The target was a DUF5069 domain-containing protein from Verrucomicrobiota, of which the sequence used here may represent a single domain. The site in question was a surface of helices and loops, where charged and polar side chains lay among aromatic and aliphatic ones. The binder was a nanobody of 114 residues, numbered sequentially along its chain and not by an antibody convention.

Target sequence: MIPCNVAGPLGVLHLPRLWLKVSLESVGKLAAGYPGIGKGFDQIVIDALGLNADAIRAFVKEKHPTYAEFETWVQAQPGVKLDRANIYKLNSIVLGYHHSDEVRKNILAAAGYPDTGTVTGAAVELNALDDWASFHAAVLK

Starting nanobody: QVQLVESGGGLVQAGGSLRLSCAASGSISMFEFEGWYRQAPGKQRELVAAIIVGGMLRYADSVKGRFTLSRDNAKNTVYLQMNSLKPEDTAVYYCNVEDDKEYWGQGTQVTVSS

All structures and binding changes described here were computed from predicted interfaces, and none was measured. At each step, mutations were made in the template, the best design up to that point. The starting nanobody served as the first template, although it could not be placed on the target with confidence.

The first step was K101R, in CDR3, and its predicted outcome for engagement of the target was essentially no change. Arginine preserves the positive charge of lysine while spreading it over a broader, planar group. Neither version of the nanobody had a reliable pose, so the comparison said little about what this position preferred. Lys101 remained in the template.

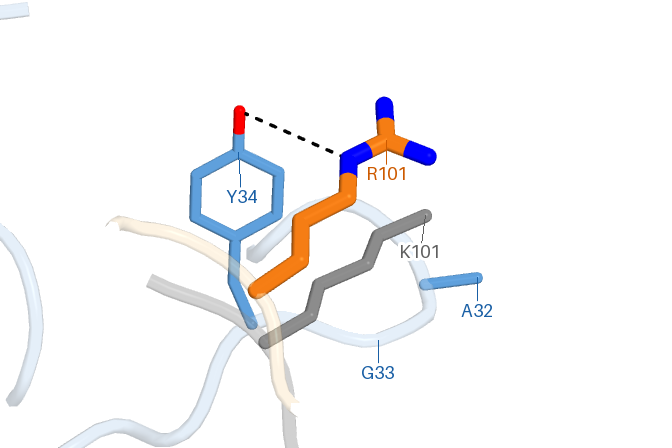
The K101R mutation near target Ala32, Gly33 and Tyr34, with the old side chain in gray, the new one in orange and the target's residues in blue. In every panel, a dashed line is a polar contact in that particular model; a bond that most other predictions lack is treated as absent in the text.

With G54W, in CDR2, predicted binding suffered. The mutation put a bulky indole where there had been no side chain, and it narrowed the conformations open to the loop's backbone. Either might have been costly, but with no dependable placement before or after, contacts could not explain the loss. Gly54 was kept.

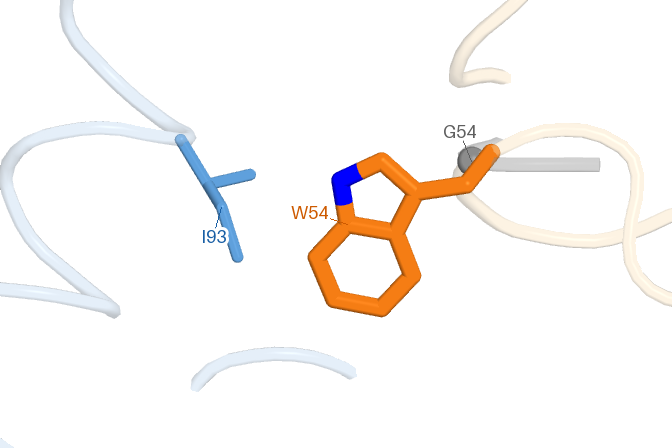
The G54W mutation, shown with target Ile93.

After V53I and G55R, made together in CDR2, modelled affinity for the target was greatly improved. The nanobody now took up a defined pose, in which its Ile53 lay against target Phe41, Ile44 and Tyr97, while its Arg55 formed no persistent contact with the target. Isoleucine is a methylene larger than valine and plausibly filled this hydrophobic patch more completely. Arg55 could nevertheless have helped by altering the shape of the loop, and since neither mutation was tried alone, the gain belonged to the pair. Both entered the template.

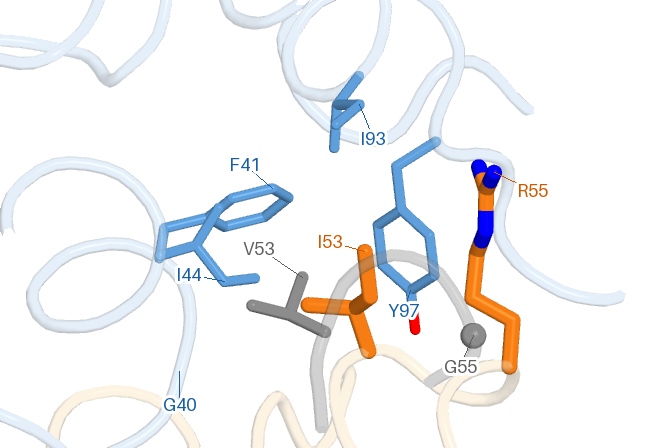
The V53I and G55R mutations, shown with target Gly40, Phe41, Ile44, Ile93 and Tyr97.

Of the template and the next variant, F33E in CDR1, the better predicted binder was the template, by a wide margin. The nanobody's Phe33 had rested against target Lys39, and with glutamate in its place the pose became uncertain. An acid might seem a natural partner for lysine, but the lysine charge sits at the end of a hydrocarbon chain that can pack against an aromatic ring. That nonpolar contact was apparently worth more than an added negative charge.

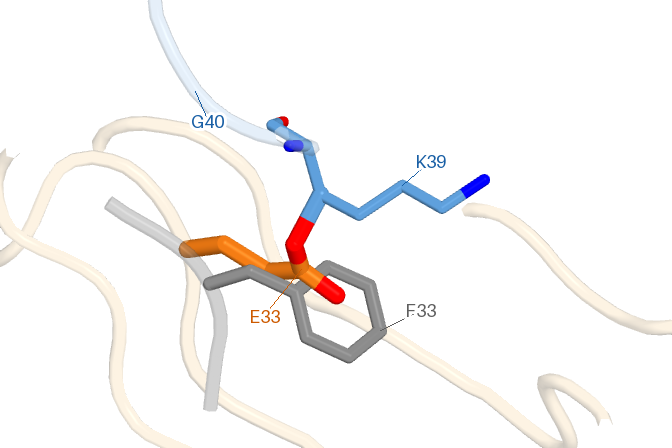
The F33E mutation beside target Lys39 and Gly40.

The computed outcome of F33V, at the same position, was a large loss. Valine retained the hydrophobic character of Phe33, yet the complex again could not be modelled with confidence. Short and branched close to the backbone, it probably could not reproduce the broad surface that the ring presented to target Lys39. Hydrophobicity alone was not enough, and the phenylalanine stayed.

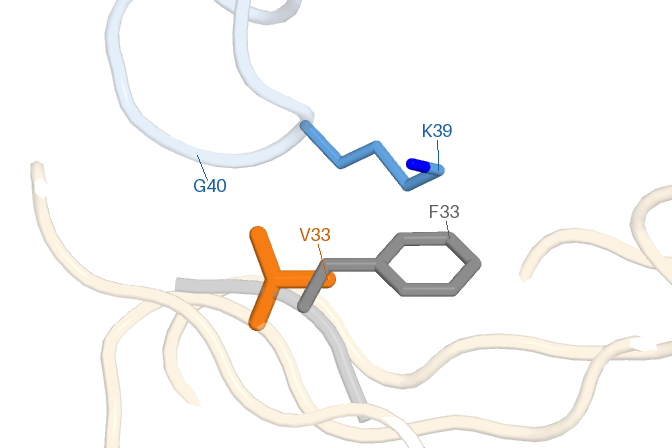
The F33V mutation beside target Lys39 and Gly40.

With K101Q, predicted binding suffered severely. In the template's pose, Lys101 of CDR3 lay along target Gly33 and Tyr34, whereas the glutamine variant had no trustworthy pose. Glutamine is shorter and neutral, so the loss could have reflected reach, charge or both. The earlier arginine had preserved length and charge, but it was tried before a defined interface existed and did not establish that arginine would serve here.

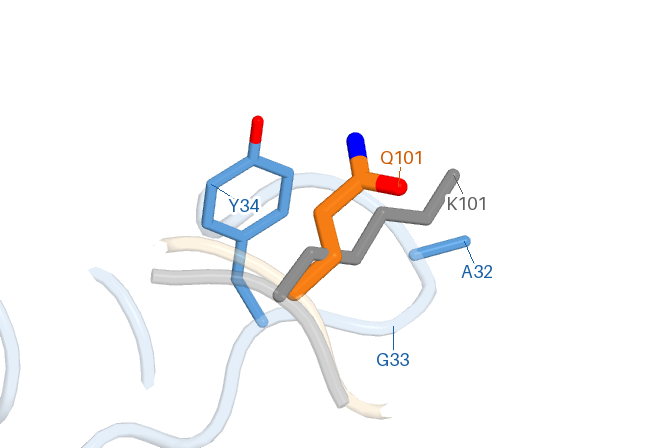
The K101Q mutation near target Ala32, Gly33 and Tyr34.

After M30S, in CDR1, modelled affinity improved. The nanobody's Met30 had simply packed against target His99. Serine maintained that contact and added a hydrogen bond to the histidine. An imidazole can donate or accept such a bond, and a short hydroxyl-bearing side chain seemed to suit it better than a long, flexible, largely nonpolar one. Ser30 was carried forward.

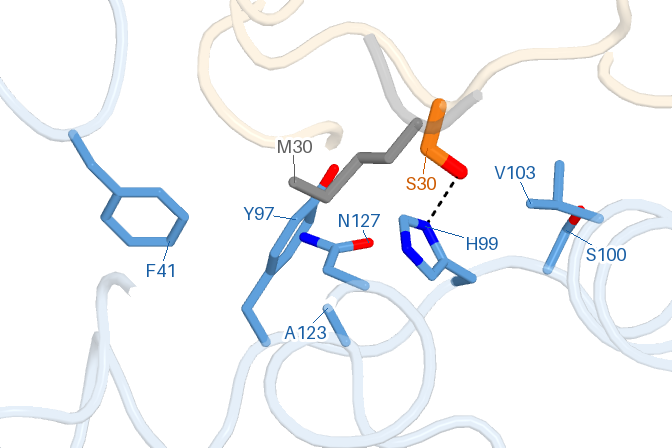
The M30S mutation, shown with target His99 and nearby Phe41, Tyr97, Ser100 and Val103.

Between the new template and its E98W variant, the prediction strongly favored the template. Glu98 of CDR3 had packed against target Gly38, formed a salt bridge with Lys39 and made a hydrogen bond to that lysine's backbone. With tryptophan, no reliable binding mode remained. An indole cannot replace a carboxylate in these polar interactions, and its bulk may also have been hard to accommodate so close to the target's main chain.

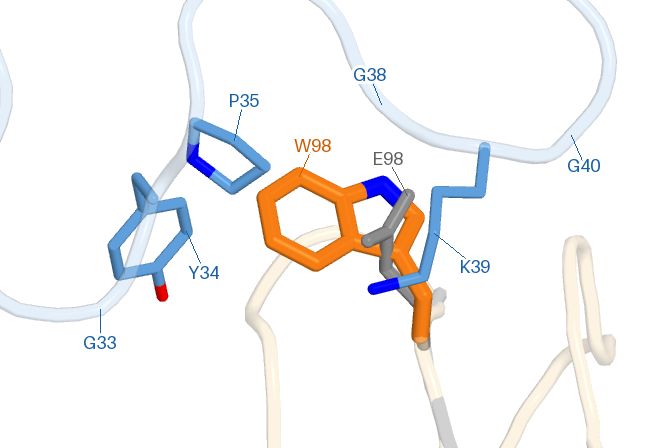
The E98W mutation, shown with target Tyr34, Pro35, Gly38, Lys39 and Gly40.

The predicted outcome of I28T, in CDR1, was no appreciable change. The nanobody's Ile28 had only grazed target Val103 and Asn106, and threonine kept a faint contact with Val103. A position on the rim of an interface often has little to gain or lose, which would account for its indifference to a smaller, more polar residue. The template retained Ile28.

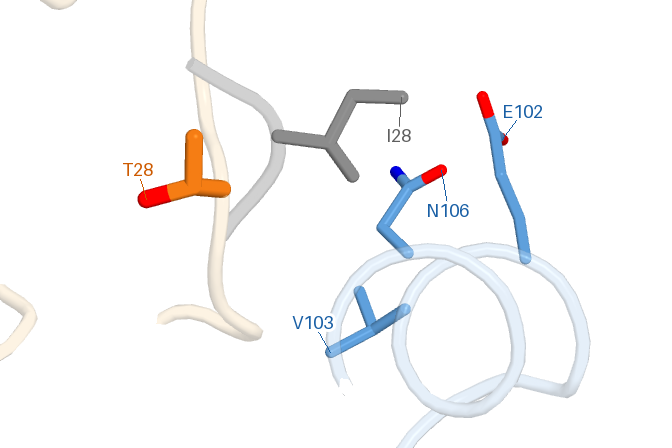
The I28T mutation near target Glu102, Val103 and Asn106.

With S30G, computed binding fell sharply. Removing the side chain took away the hydroxyl that had bonded to target His99, and the pose was no longer well defined. Glycine may also have loosened CDR1. Taken with the methionine result, this suggested that serine's advantage came from more than being small: methionine offered packing, serine offered packing and a hydrogen bond, and glycine had no side chain for either. Ser30 stayed.

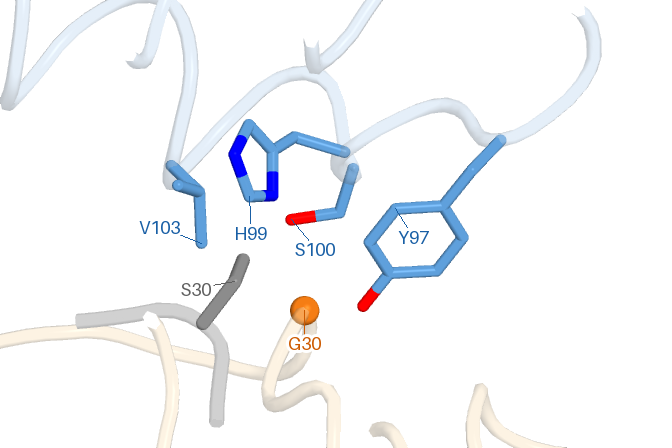
The S30G mutation, shown with target Tyr97, His99, Ser100 and Val103.

After the paired mutations F33L and E98D, predicted affinity was greatly reduced. Both original residues had engaged target Lys39, and the variant lacked a convincing pose. Leucine is nonpolar but has no flat ring, while aspartate holds the charge of glutamate one methylene closer to the backbone. These conservative changes may have spoiled a close fit around the lysine, although their separate effects could not be resolved. Neither was adopted.

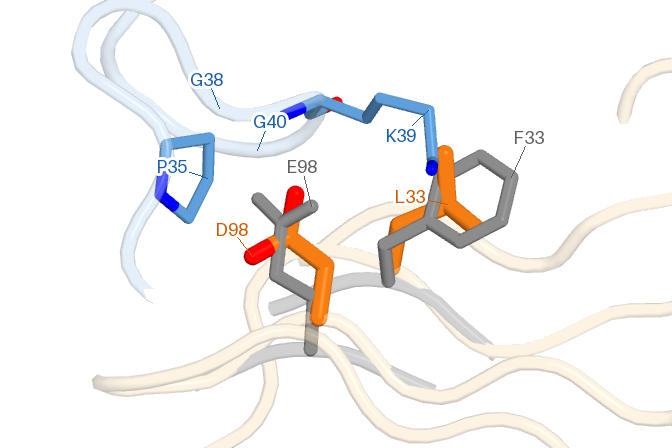
The F33L and E98D mutations, shown with target Pro35, Gly38, Lys39 and Gly40.

Of the template and the D100W variant, the template was expected to be much the better binder. Asp100 of CDR3 had formed a salt bridge with target Arg17 while lying against Tyr34. Tryptophan can in principle stack with either arginine or tyrosine, but no dependable arrangement emerged. The likely inference was that a compact anion suited this spot better than a large neutral ring.

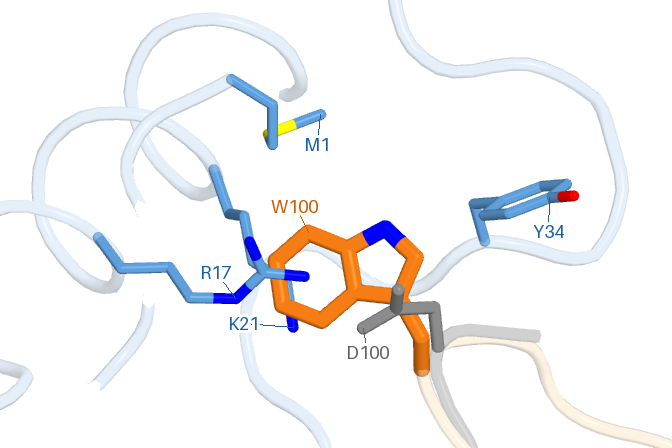
The D100W mutation, shown with target Met1, Arg17, Lys21 and Tyr34.

The modelled outcome of F33W was a large loss. Tryptophan preserved the aromatic character of the side chain that met target Lys39, but the nanobody could no longer be positioned reliably. With an acid, a small aliphatic residue and a larger aromatic each faring poorly on its own, the position appeared to select for the particular size and shape of phenylalanine, which was retained.

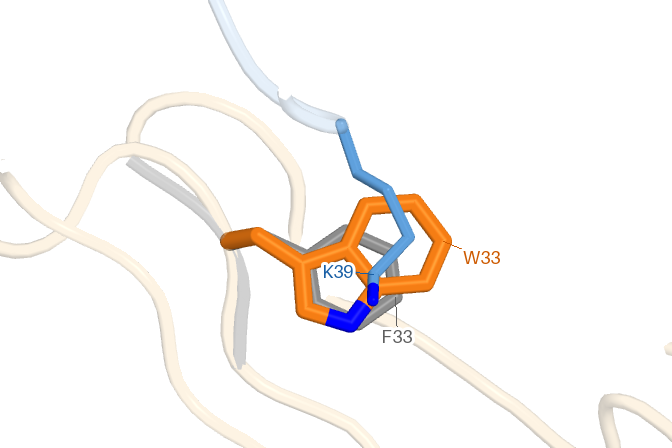
The F33W mutation beside target Lys39.

With M56F, in CDR2, predicted binding improved. The nanobody's Met56 had packed against target Ile44, and phenylalanine kept that contact while also reaching Ile93. A broad, rigid ring was well suited to spanning these aliphatic side chains, and it probably extended the hydrophobic contact already made by the binder's nearby Ile53. Phe56 joined the template.

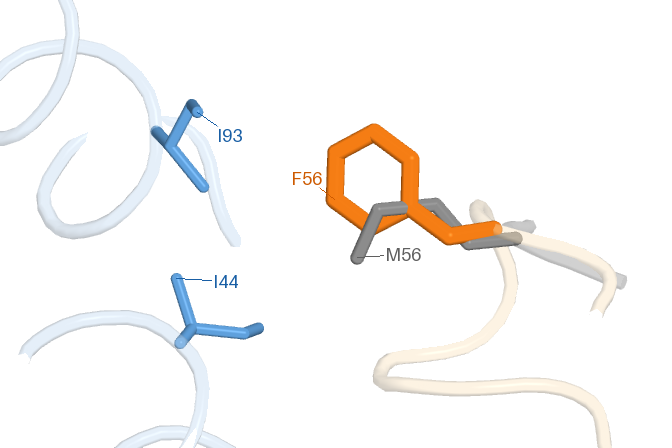
The M56F mutation beside target Ile44 and Ile93.

After F33W and K101E together, computed affinity was far lower. The template's packing of Phe33 on target Lys39, and of Lys101 on target Gly33 and Tyr34, gave way to an uncertain pose. The charge reversal added another acid to an already acidic CDR3, which may have been unfavorable. However, F33W alone had been very damaging in the preceding template, so no separate cost could be assigned to K101E. Both were discarded.

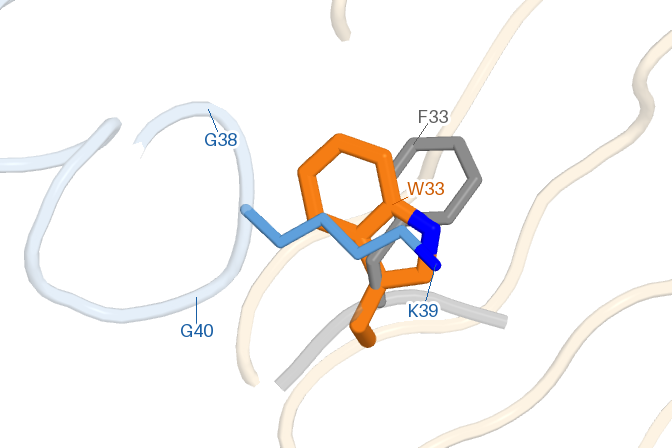
The F33W mutation, shown with target Gly38, Lys39 and Gly40.

The best design overall carried M30S, V53I, G55R and M56F. It had a confidently modelled interface and was predicted to bind far better than the starting nanobody.

Final nanobody: QVQLVESGGGLVQAGGSLRLSCAASGSISSFEFEGWYRQAPGKQRELVAAIIIGRFLRYADSVKGRFTLSRDNAKNTVYLQMNSLKPEDTAVYYCNVEDDKEYWGQGTQVTVSS

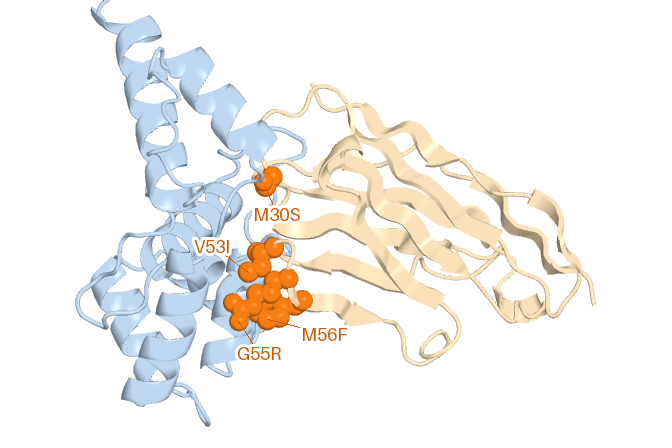
The whole final complex, with the target in pale blue, the binder in pale orange and the side chains that differ from the start as orange spheres.

For this target, the predictions favored a binder that combined hydrophobic packing from CDR2 with closely fitted contacts from CDR1 and CDR3. The target patch of Phe41, Ile44, Ile93 and Tyr97 called for substantial nonpolar side chains, supplied by the binder's Ile53 and Phe56 alongside Ile52. Target His99 was best met by a small hydrogen-bonding residue, serine, at binder position 30. Target Lys39 was a focus of recognition, with the binder's Phe33 packed against it, Glu98 and Glu102 forming salt bridges, and Asn96 adding a hydrogen bond. Nearby, the predictions favored the binder's Asp100 opposite target Arg17, and its Lys101 along target Gly33 and Tyr34. The binder's Glu32 also bonded to the backbone of target Phe41, though it, Ile52, Asn96 and Glu102 were never varied.

Binder position 28 tolerated threonine without benefit. The predictions argued against replacing Phe33, exchanging the acids at 98 or 100 for bulky aromatics, substituting glutamine for Lys101, removing the side chain at 30 and, on weaker structural evidence, placing tryptophan at 54. Added bulk was favored where it met the target's hydrophobic patch, and disfavored where it displaced a charged partner.